# A minibinder for a bacterial response regulator, one mutation at a time

The target, a bacterial response regulator or a portion of one: MSDIRVVVAEDEAIIRMDLVEVLREEGYDVVAHTGRGDDAVALVMEHRPDLALLDVKMPGMTGIEAAREVTSSADTAVVILTAFSQRELIHEASDAGAMAYLVKPYQREDLVPAVELAIARRREAAALRSELDAAEQRFEERKTIDRAKGKLIDEHSLSEGDAFTFLQRSAMSSRRRMIDVAHEVLAGDATP

The starting design, a 64-residue minibinder: PKHWEDMTEEEREALFQELAELVDKVPNDPESFEKALKALREAFENYPRARSQLRKLIRRLMSI

Computed backbone of the complex, before any changes:
């Protein structure tokens, strides 16, 4: 059975149930489905699926509005289902965070590649966001270490190089990170 | 900011050039790291279609 958990939102019941059936035949785990956009958001928050397929026009909330809420609030890939007459909305869907789209009527052969592309894009986005978070953490740590060096220079007349060496050697000798030693220096708990 | 699909090719290039310039300043001006990080995060969130292209710049910033 596939690991891929899916929520389907499509306001036309016949189209919705056909889509659910095709997805299940392809090995996806359709954990919920609905005809309403507001329900779709609630179901995504409840089930935390890997993927949501969202029709553009639905009662309660459009699929584009739902995509914006889903992509800002959950780690769920979004595929937008659009009618040929509505494909102008692809810009808006992309800006809302949709990762792929299908134009109705679609072939089974189009569905699986769109789903896989959306999931791959979600994974890439999550990895890049994690890289940004790591960069921010490293920057804040460097700021703290620089402040500790500044205190050592000002209060103990060390050169910048000697202040850095003190932090580095203290961290190595005590098997701690330099950030930990920097905090101790700033608190007045560590001195050369 | 314009939607990605509404930007001309020239405007898209200008965005990436501006971001690259911010990242390139960081080795010689560490105080600019926060500005570069903020700009990259903003572009990442505002331009989902550009995220794969932003990867190189994000990784350059991380290597500093």
């Amino acid at each position: 059975m596939s690991d891929i958990r899916v929520v389907v939102a499509e306001d036309e019941a016949i189209i919705r149930m056909d889509l659910v059936e095709v997805l299940r035949e392809e090995g996806y785990d359709v954990v919920a489905h609905t005809g309403r956009g507001d329900d779709a958001v609630a179901l995504v928050m409840e089930h935390r699926p890997d993927l949501a397929l969202l029709d553009v026009k639905m009662p309660g909330m459009t699929g584009i509005e739902a995509a914006r809420e889903v992509t800002s609030s959950a780690d769920t890939a979004v595929v937008i289902l659009t009618a040929f007459s509505q494909r102008e909305l692809i810009h808006e869907a992309s800006d809302a965070g949709a990762m792929a789209y299908l134009v109705k009527p679609y072939q089974r052969e189009d569905l699986v590649p769109a789903v896989e592309l959306a999931i791959a894009r979600r994974r890439e986005a999550a990895a890049l966001r994690s890289e940004l978070d790591a960069a921010e953490q490293r920057f804040e740590e460097r700021k703290t270490i620089d402040r500790a060096k500044g205190k050592l220079i000002d209060e103990h007349s060390l050169s910048e190089g000697d202040a850095f060496t003190f932090l580095q050697r203290s961290a190595m000798s005590s098997r701690r990170r330099m950030i930990d030693v920097a905090h101790e220096v700033l608190a007045g708990d560590a001195t050369p | 900011p314009k939607h990605w699909e509404d930007m001309t090719e020239e405007e898209r290039e200008a965005l990436f050039q501006e971001l690259a310039e911010l990242v390139d300043k960081v080795p010689n001006d560490p105080e600019s790291f926060e500005k570069a990080l903020k700009a990259l995060r903003e572009a990442f969130e505002n331009y989902p279609r550009a995220r794969s292209q932003l990867r190189k710049l994000i990784r350059r910033l991380m290597s500093i």

The site lies mainly along the target helix that carries Glu124 through Lys143. Ala125, Leu128, Leu132, Ala135 and Phe139 form a nonpolar stripe on this helix, bordered by charged side chains, and a smaller patch lies around target His91 and Ser94. The binder lays its second and third helices against the stripe and reaches the patch with its loops.

All structures and outcomes described here are computed, and none comes from a measurement. Each round makes one mutation in the running best, which is initially the starting design, and a mutation is carried forward only if it improves the prediction.

## Round 1: Ser52Lys

Binder Ser52, in the third helix, has no lasting contact with the target. Taken alone, the Ser52Lys variant is predicted to bind about as tightly as the running best. The lysine finds no steady partner either, which probably explains why its added length and positive charge make little difference. Ser52 stays.

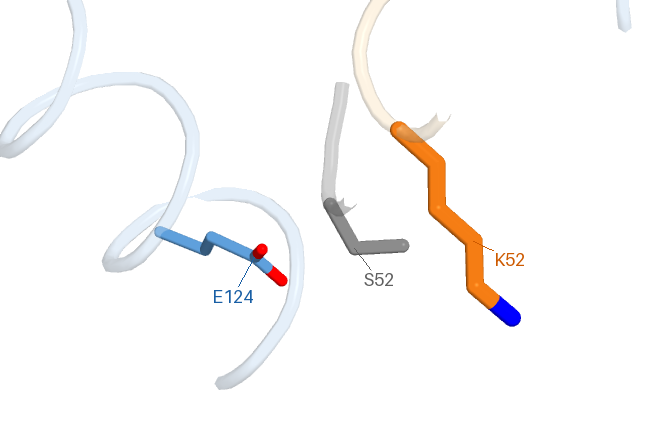
Ser52Lys, with the old side chain in gray, the new one in orange and target Glu124 in blue. Each close-up shows one of several predicted models, with close polar atoms joined by dashes; the discussion ignores those that don't recur across predictions.

## Round 2: Met62Trp

Near the end of the third helix, binder Met62 rests against target Glu131 and Ala135, and its backbone forms a hydrogen bond with Arg138. Computationally, the binder carrying Met62Trp binds comparably to the running best. Tryptophan preserves these contacts and also reaches target Ala134. The position seems to have room for a large ring without rewarding it, and methionine is retained.

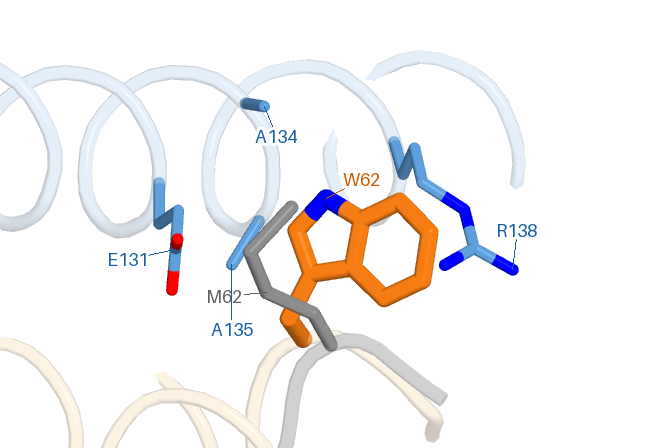
Met62Trp with target Glu131, Ala134, Ala135 and Arg138.

## Round 3: Glu45Tyr

Binder Glu45, in the second helix, forms a salt bridge with target Arg129. The predicted effect of Glu45Tyr on affinity is detrimental. The variant cannot be placed reliably on the target, so the contacts of the tyrosine are unknown. Either the loss of the negative charge or the bulk of the ring could be responsible. The mutation is dropped.

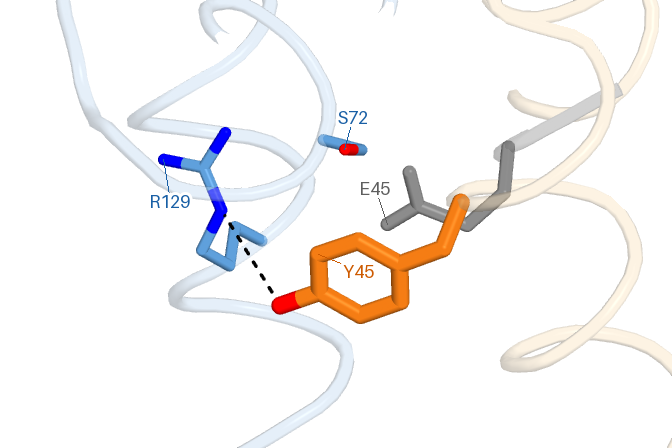
Glu45Tyr with target Ser72 and Arg129.

## Round 4: Asp6Thr

Binder Asp6 lies in a loop near the amino terminus and makes no persistent contact with the target. With Asp6Thr in place, the binder is expected to bind much as before. Threonine is equally unengaged, so the exchange probably leaves the interface undisturbed. Asp6 stays.

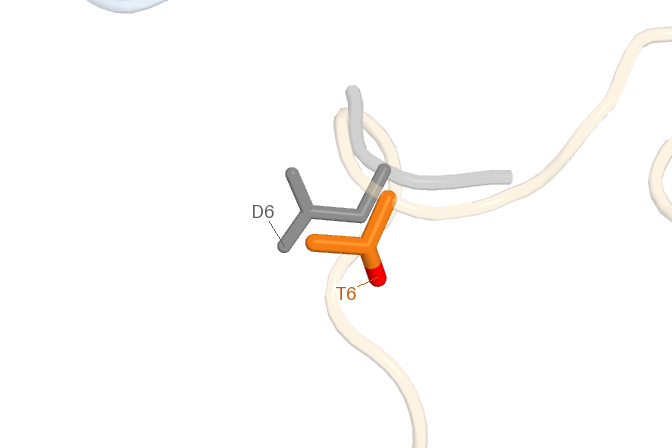
Asp6Thr, with the old binder superimposed on the new pose and no target residue near enough to draw.

## Round 5: Arg55Leu

Binder Arg55, in the third helix, forms a salt bridge with target Glu124 and lies against Leu128. Arg55Leu yields a binder predicted to grip the target less firmly than the running best. No dependable pose emerges. Arginine offers both a hydrocarbon stalk and a charged tip, and although leucine might stand in for the stalk, it cannot pair with a glutamate. That is a plausible source of the loss, and Arg55 is kept.

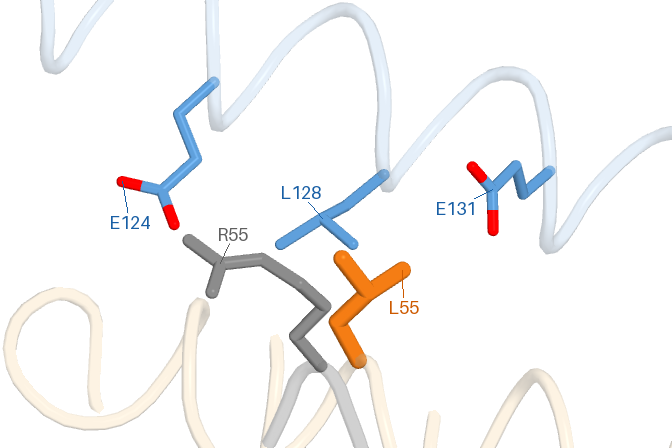
Arg55Leu with target Glu124, Leu128 and Glu131.

## Round 6: Glu5Leu

Binder Glu5, in the amino-terminal loop, leans on target His91. Taken alone, the Glu5Leu variant may well bind as tightly as the running best, according to the prediction. Leucine touches the same histidine, suggesting that this contact does not depend on a negative charge. The running best is unchanged.

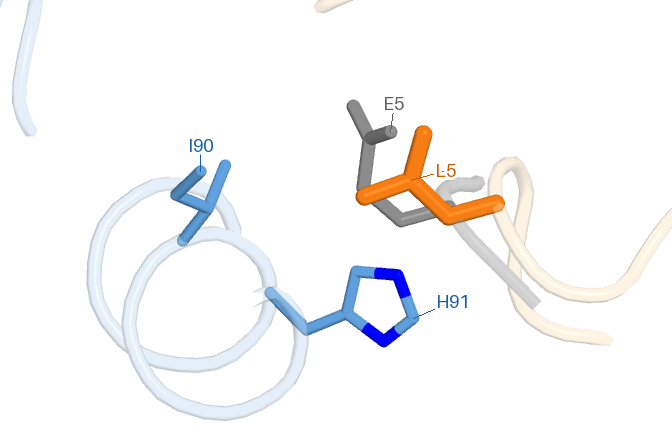
Glu5Leu with target Ile90 and His91.

## Round 7: Arg49Thr

Binder Arg49 sits in the loop between the second and third helices, where it touches target Ser94. Computationally, the binder carrying Arg49Thr binds on a par with the running best. Threonine still reaches Ser94, although neighboring binder Pro48 loses contact with target Gly97. Neither that contact nor the long arginine side chain appears to contribute much here. The mutation is not carried forward.

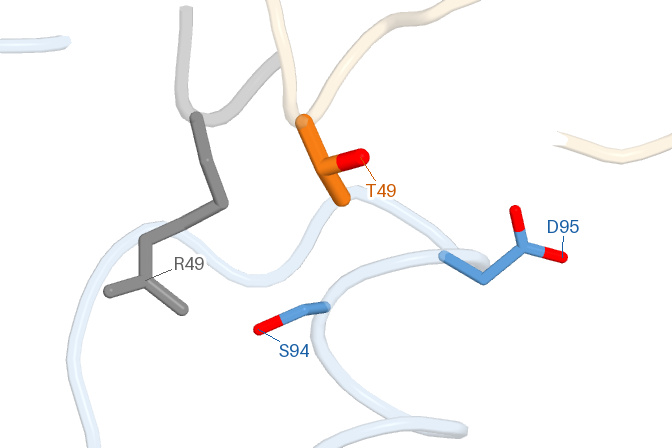
Arg49Thr with target Ser94 and Asp95.

## Round 8: Arg41Leu

From the second helix, binder Arg41 forms salt bridges with target Asp133 and Glu136. The predicted effect of Arg41Leu on affinity is strongly detrimental. The variant has no trustworthy pose, so the reason must be inferred from what is removed. The broad, positive guanidinium group of arginine can engage neighboring carboxylates together, whereas leucine offers this acidic patch no partner. Arg41 stays.

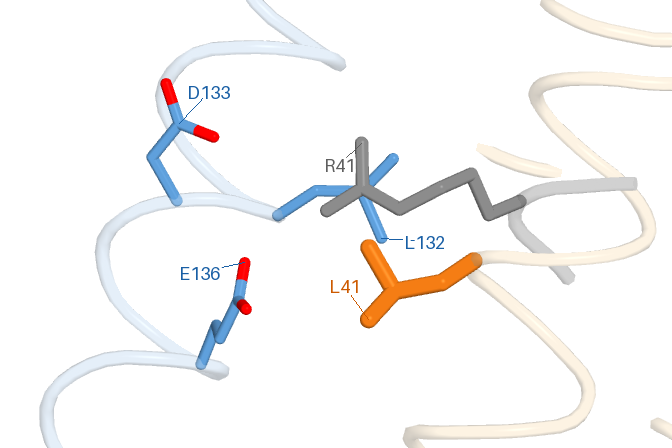
Arg41Leu with target Leu132, Asp133 and Glu136.

## Round 9: Glu5Tyr

Binder Glu5, the loop residue resting on target His91, now becomes aromatic. With Glu5Tyr in place, the binder is expected to hold the target about as before. Tyrosine contacts both His91 and Asp95. Acidic, aliphatic and aromatic side chains thus fare alike at this position, which suggests a tolerant edge of the interface. Glu5 remains.

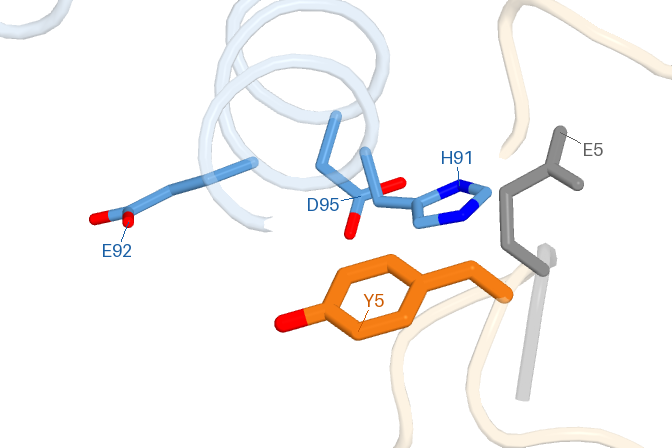
Glu5Tyr with target His91, Glu92 and Asp95.

## Round 10: Arg59Lys

Binder Arg59, in the third helix, lies against target Glu131 and forms a salt bridge with it. Arg59Lys yields a binder predicted to grip about as firmly as the running best. Lysine only grazes Glu131. The salt bridge may be worth little, or a positive charge in the vicinity may be enough, and this mutation cannot distinguish the two. Arg59 is retained.

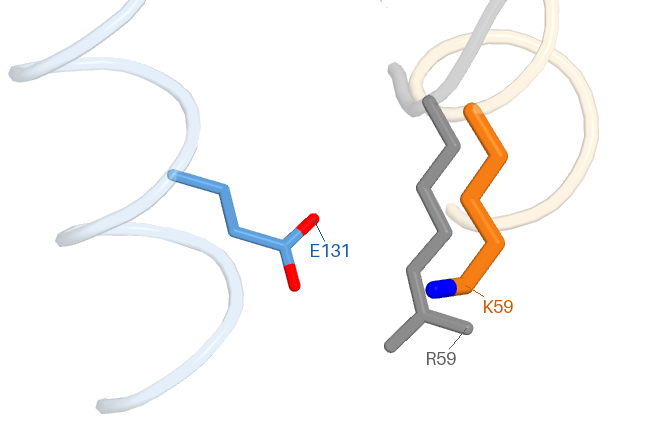
Arg59Lys with target Glu131.

## Round 11: Phe44Tyr

Binder Phe44, in the second helix, nestles among target Ala125, Leu128, Arg129 and Leu132. Taken alone, the Phe44Tyr variant is predicted to bind far less tightly than the running best. Its position on the target is uncertain. Tyrosine adds only a hydroxyl, but in a snug, largely nonpolar setting that group may collide with its neighbors or shed water without gaining a hydrogen bond. The mutation is dropped.

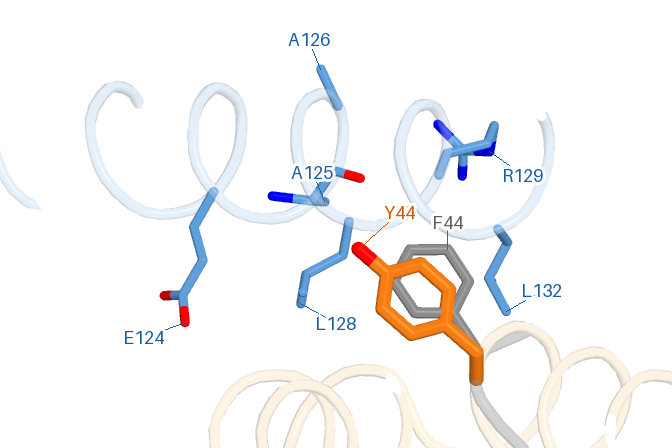
Phe44Tyr, superimposed on the earlier design's pose, with target Glu124, Ala125, Ala126, Leu128, Arg129 and Leu132.

## Round 12: Phe44His

The same binder phenylalanine, seated against target Ala125, Leu128, Arg129 and Leu132, is exchanged for a smaller ring. Computationally, the binder carrying Phe44His binds unfavorably compared with the running best. Again there is no reliable pose. Histidine is smaller than phenylalanine and tyrosine is larger, but both are more polar, so a preference for a nonpolar side chain would account for both results. Phe44 stays.

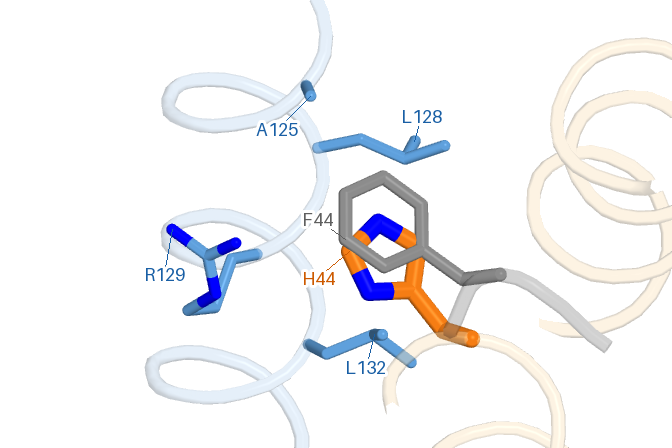
Phe44His with target Ala125, Leu128, Arg129 and Leu132.

## Round 13: Arg51Ala

Binder Arg51, early in the third helix, lies close to target Arg129, which is also positively charged. The predicted effect of Arg51Ala on affinity is strongly beneficial, and the variant becomes the running best.

The binder shifts on the target, and Ala51 settles against target Glu124, Ala125 and Leu128. Removing the arginine probably relieves charge repulsion, while the small methyl group may let the helices fit together more closely. Elsewhere, binder His3 now touches target His91, and binder Glu5 contacts target Ile90 and forms a hydrogen bond with Ser94.

Binder Pro48 and Arg49 leave target Gly97 and Ser94, respectively, and the salt bridge from binder Glu45 to target Arg129 is lost. Whatever that bridge contributes in the starting design, it appears dispensable in the new pose.

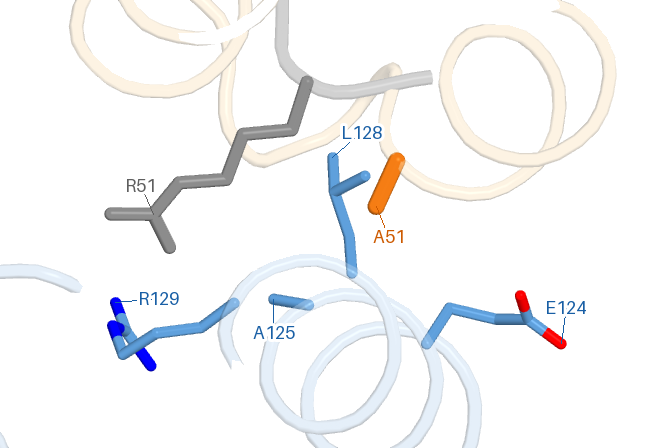
Arg51Ala with target Glu124, Ala125, Leu128 and Arg129.

## Round 14: Pro48Tyr

In the new running best, binder Pro48 only brushes target Met99 and Ala125 from the loop between the helices. With Pro48Tyr in place, the binder is expected to bind much more loosely. Tyrosine forms a hydrogen bond to the backbone of target Ser94 and rests on Gly97 and Met99. At the far end of the interface, however, binder Pro30 leaves target Phe139, and binder Glu34 parts from both its salt-bridge partner Lys143 and the like-charged Glu140. The bulkier residue, or the loss of proline's rigidity, may alter how the helices sit. Pro48 is kept.

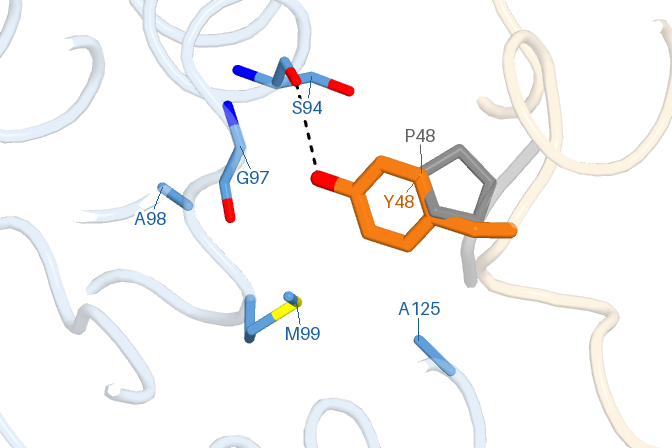
Pro48Tyr with target Ser94, Gly97, Ala98, Met99 and Ala125.

## Round 15: Phe33Trp

Binder Phe33, early in the second helix, lies against target Phe139. Phe33Trp yields a binder predicted to grip about as firmly as the running best. Tryptophan keeps the contact with Phe139, and binder Leu37 now touches that ring too, while binder Pro30 leaves it and Glu34 parts from target Glu140 and Lys143. Extra aromatic surface seems to bring no net benefit, and the mutation is not carried forward.

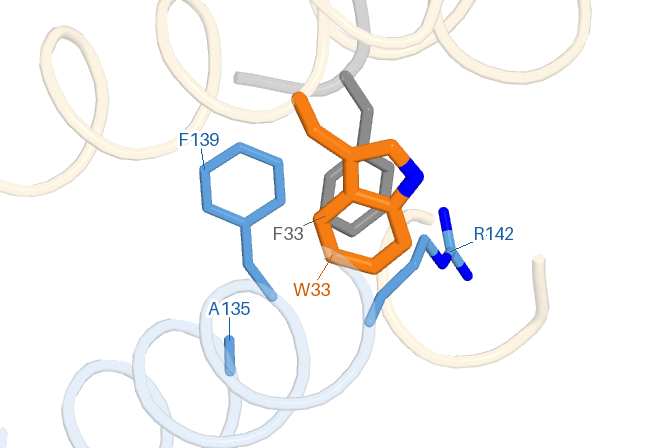
Phe33Trp with target Ala135, Phe139 and Arg142.

## Round 16: Leu54Tyr

Binder Leu54, in the third helix, meets target Leu128 on the nonpolar stripe. Taken alone, the Leu54Tyr variant is predicted to bind far less tightly than the running best. Tyrosine makes no stable contact with the target. Distant contacts also disappear: binder Glu5 with target Ile90, binder Pro30 with target Phe139, and a salt bridge from binder Asp6 to target Arg87. The longer, rigid side chain probably cannot occupy leucine's space and unsettles the wider fit. Leu54 stays.

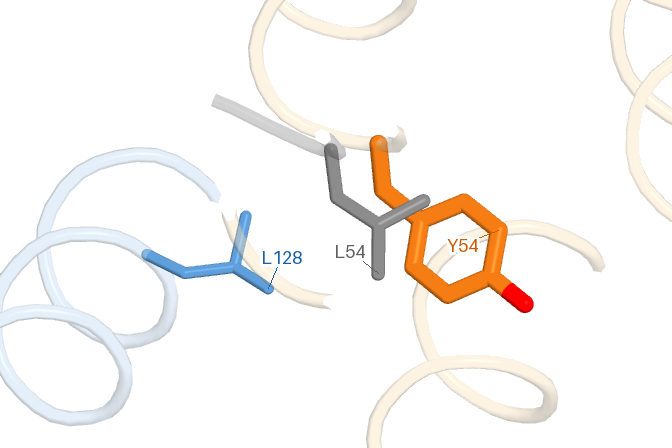
Leu54Tyr with target Leu128.

## Round 17: Phe33Glu

Binder Phe33, whose ring rests on target Phe139, is now replaced by an acidic residue. Computationally, the binder carrying Phe33Glu binds favorably compared with the running best, and it takes over that role, with Ala51 retained.

Glutamate still touches Phe139 and adds salt bridges with target Arg138 and Arg142. The backbones of binder Leu61 and Met62 gain hydrogen bonds to Arg138, and binder Leu37 reaches Phe139. Binder Pro30 loses its contact with Phe139, and Glu34 its salt bridge with target Lys143. Since tryptophan produces the same changes at Leu37 and Pro30 without a benefit, pairing with the target arginines is the likelier source of the gain.

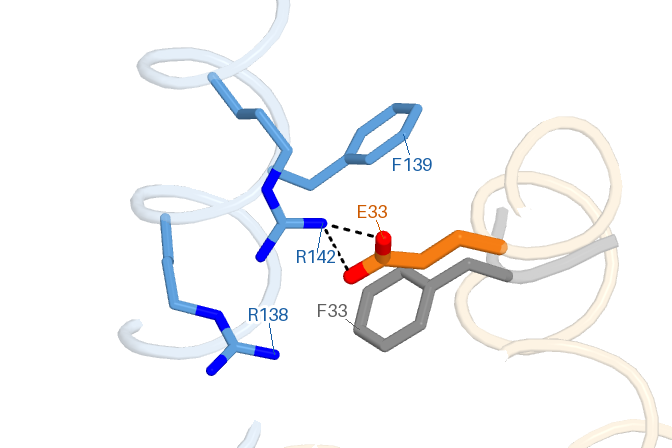
Phe33Glu with target Arg138, Phe139 and Arg142.

## Round 18: Pro48Met

Binder Pro48, still in glancing contact with target Met99 and Ala125, gives way to a flexible, nonpolar residue. The predicted effect of Pro48Met on affinity is strongly detrimental. The variant cannot be positioned with confidence, so its contacts offer no explanation. With methionine and tyrosine both faring poorly, proline may matter for its compactness or for the shape it imposes on the loop. It is retained.

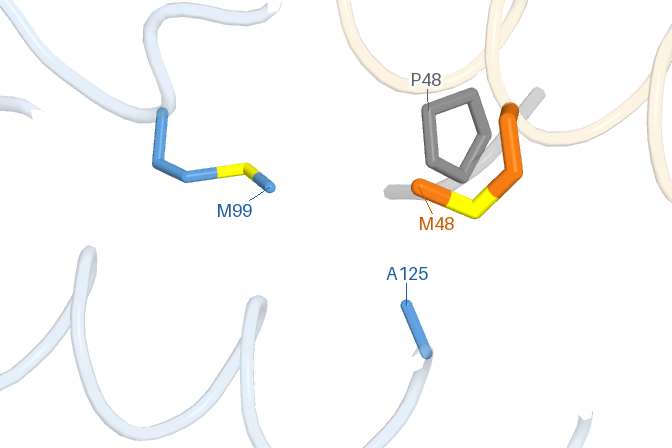
Pro48Met with target Met99 and Ala125.

## The final design

The best design overall is Phe33Glu+Arg51Ala. It is predicted to bind far better than the starting design, and its interface is modelled with confidence.

Its sequence: PKHWEDMTEEEREALFQELAELVDKVPNDPESEEKALKALREAFENYPRAASQLRKLIRRLMSI

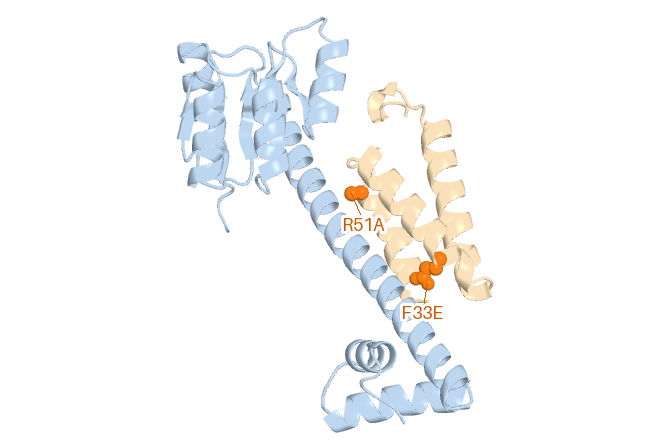
The final complex, with the target in pale blue, the binder in pale orange and the side chains changed by Phe33Glu+Arg51Ala as orange spheres.

## What this target wants from a binder

The predictions favor closely fitting, nonpolar side chains along the target's stripe. Binder Phe44, Ala51 and Leu54 gather around target Leu128, with an unsubstituted phenyl ring preferred at 44, a small uncharged residue at 51 and leucine at 54. Binder Leu37 and Ile58 continue the modelled packing, although neither is varied here.

Along the borders, the predictions favor complementary charges: binder Arg41 against target Asp133 and Glu136, binder Arg55 against target Glu124 and Glu131, and binder Glu33 against target Arg138 and Arg142. They also favor keeping Pro48 in the connecting loop. Binder positions 5, 6, 49, 52, 59 and 62 tolerate the substitutions tried, at least in the starting design.

The predictions disfavor arginine at binder position 51 beside target Arg129, polar rings at 44, tyrosine at 45 or 54, larger residues at 48, and leucine in place of Arg41 or Arg55. On this target, they reward matching local charge and shape more than adding bulk.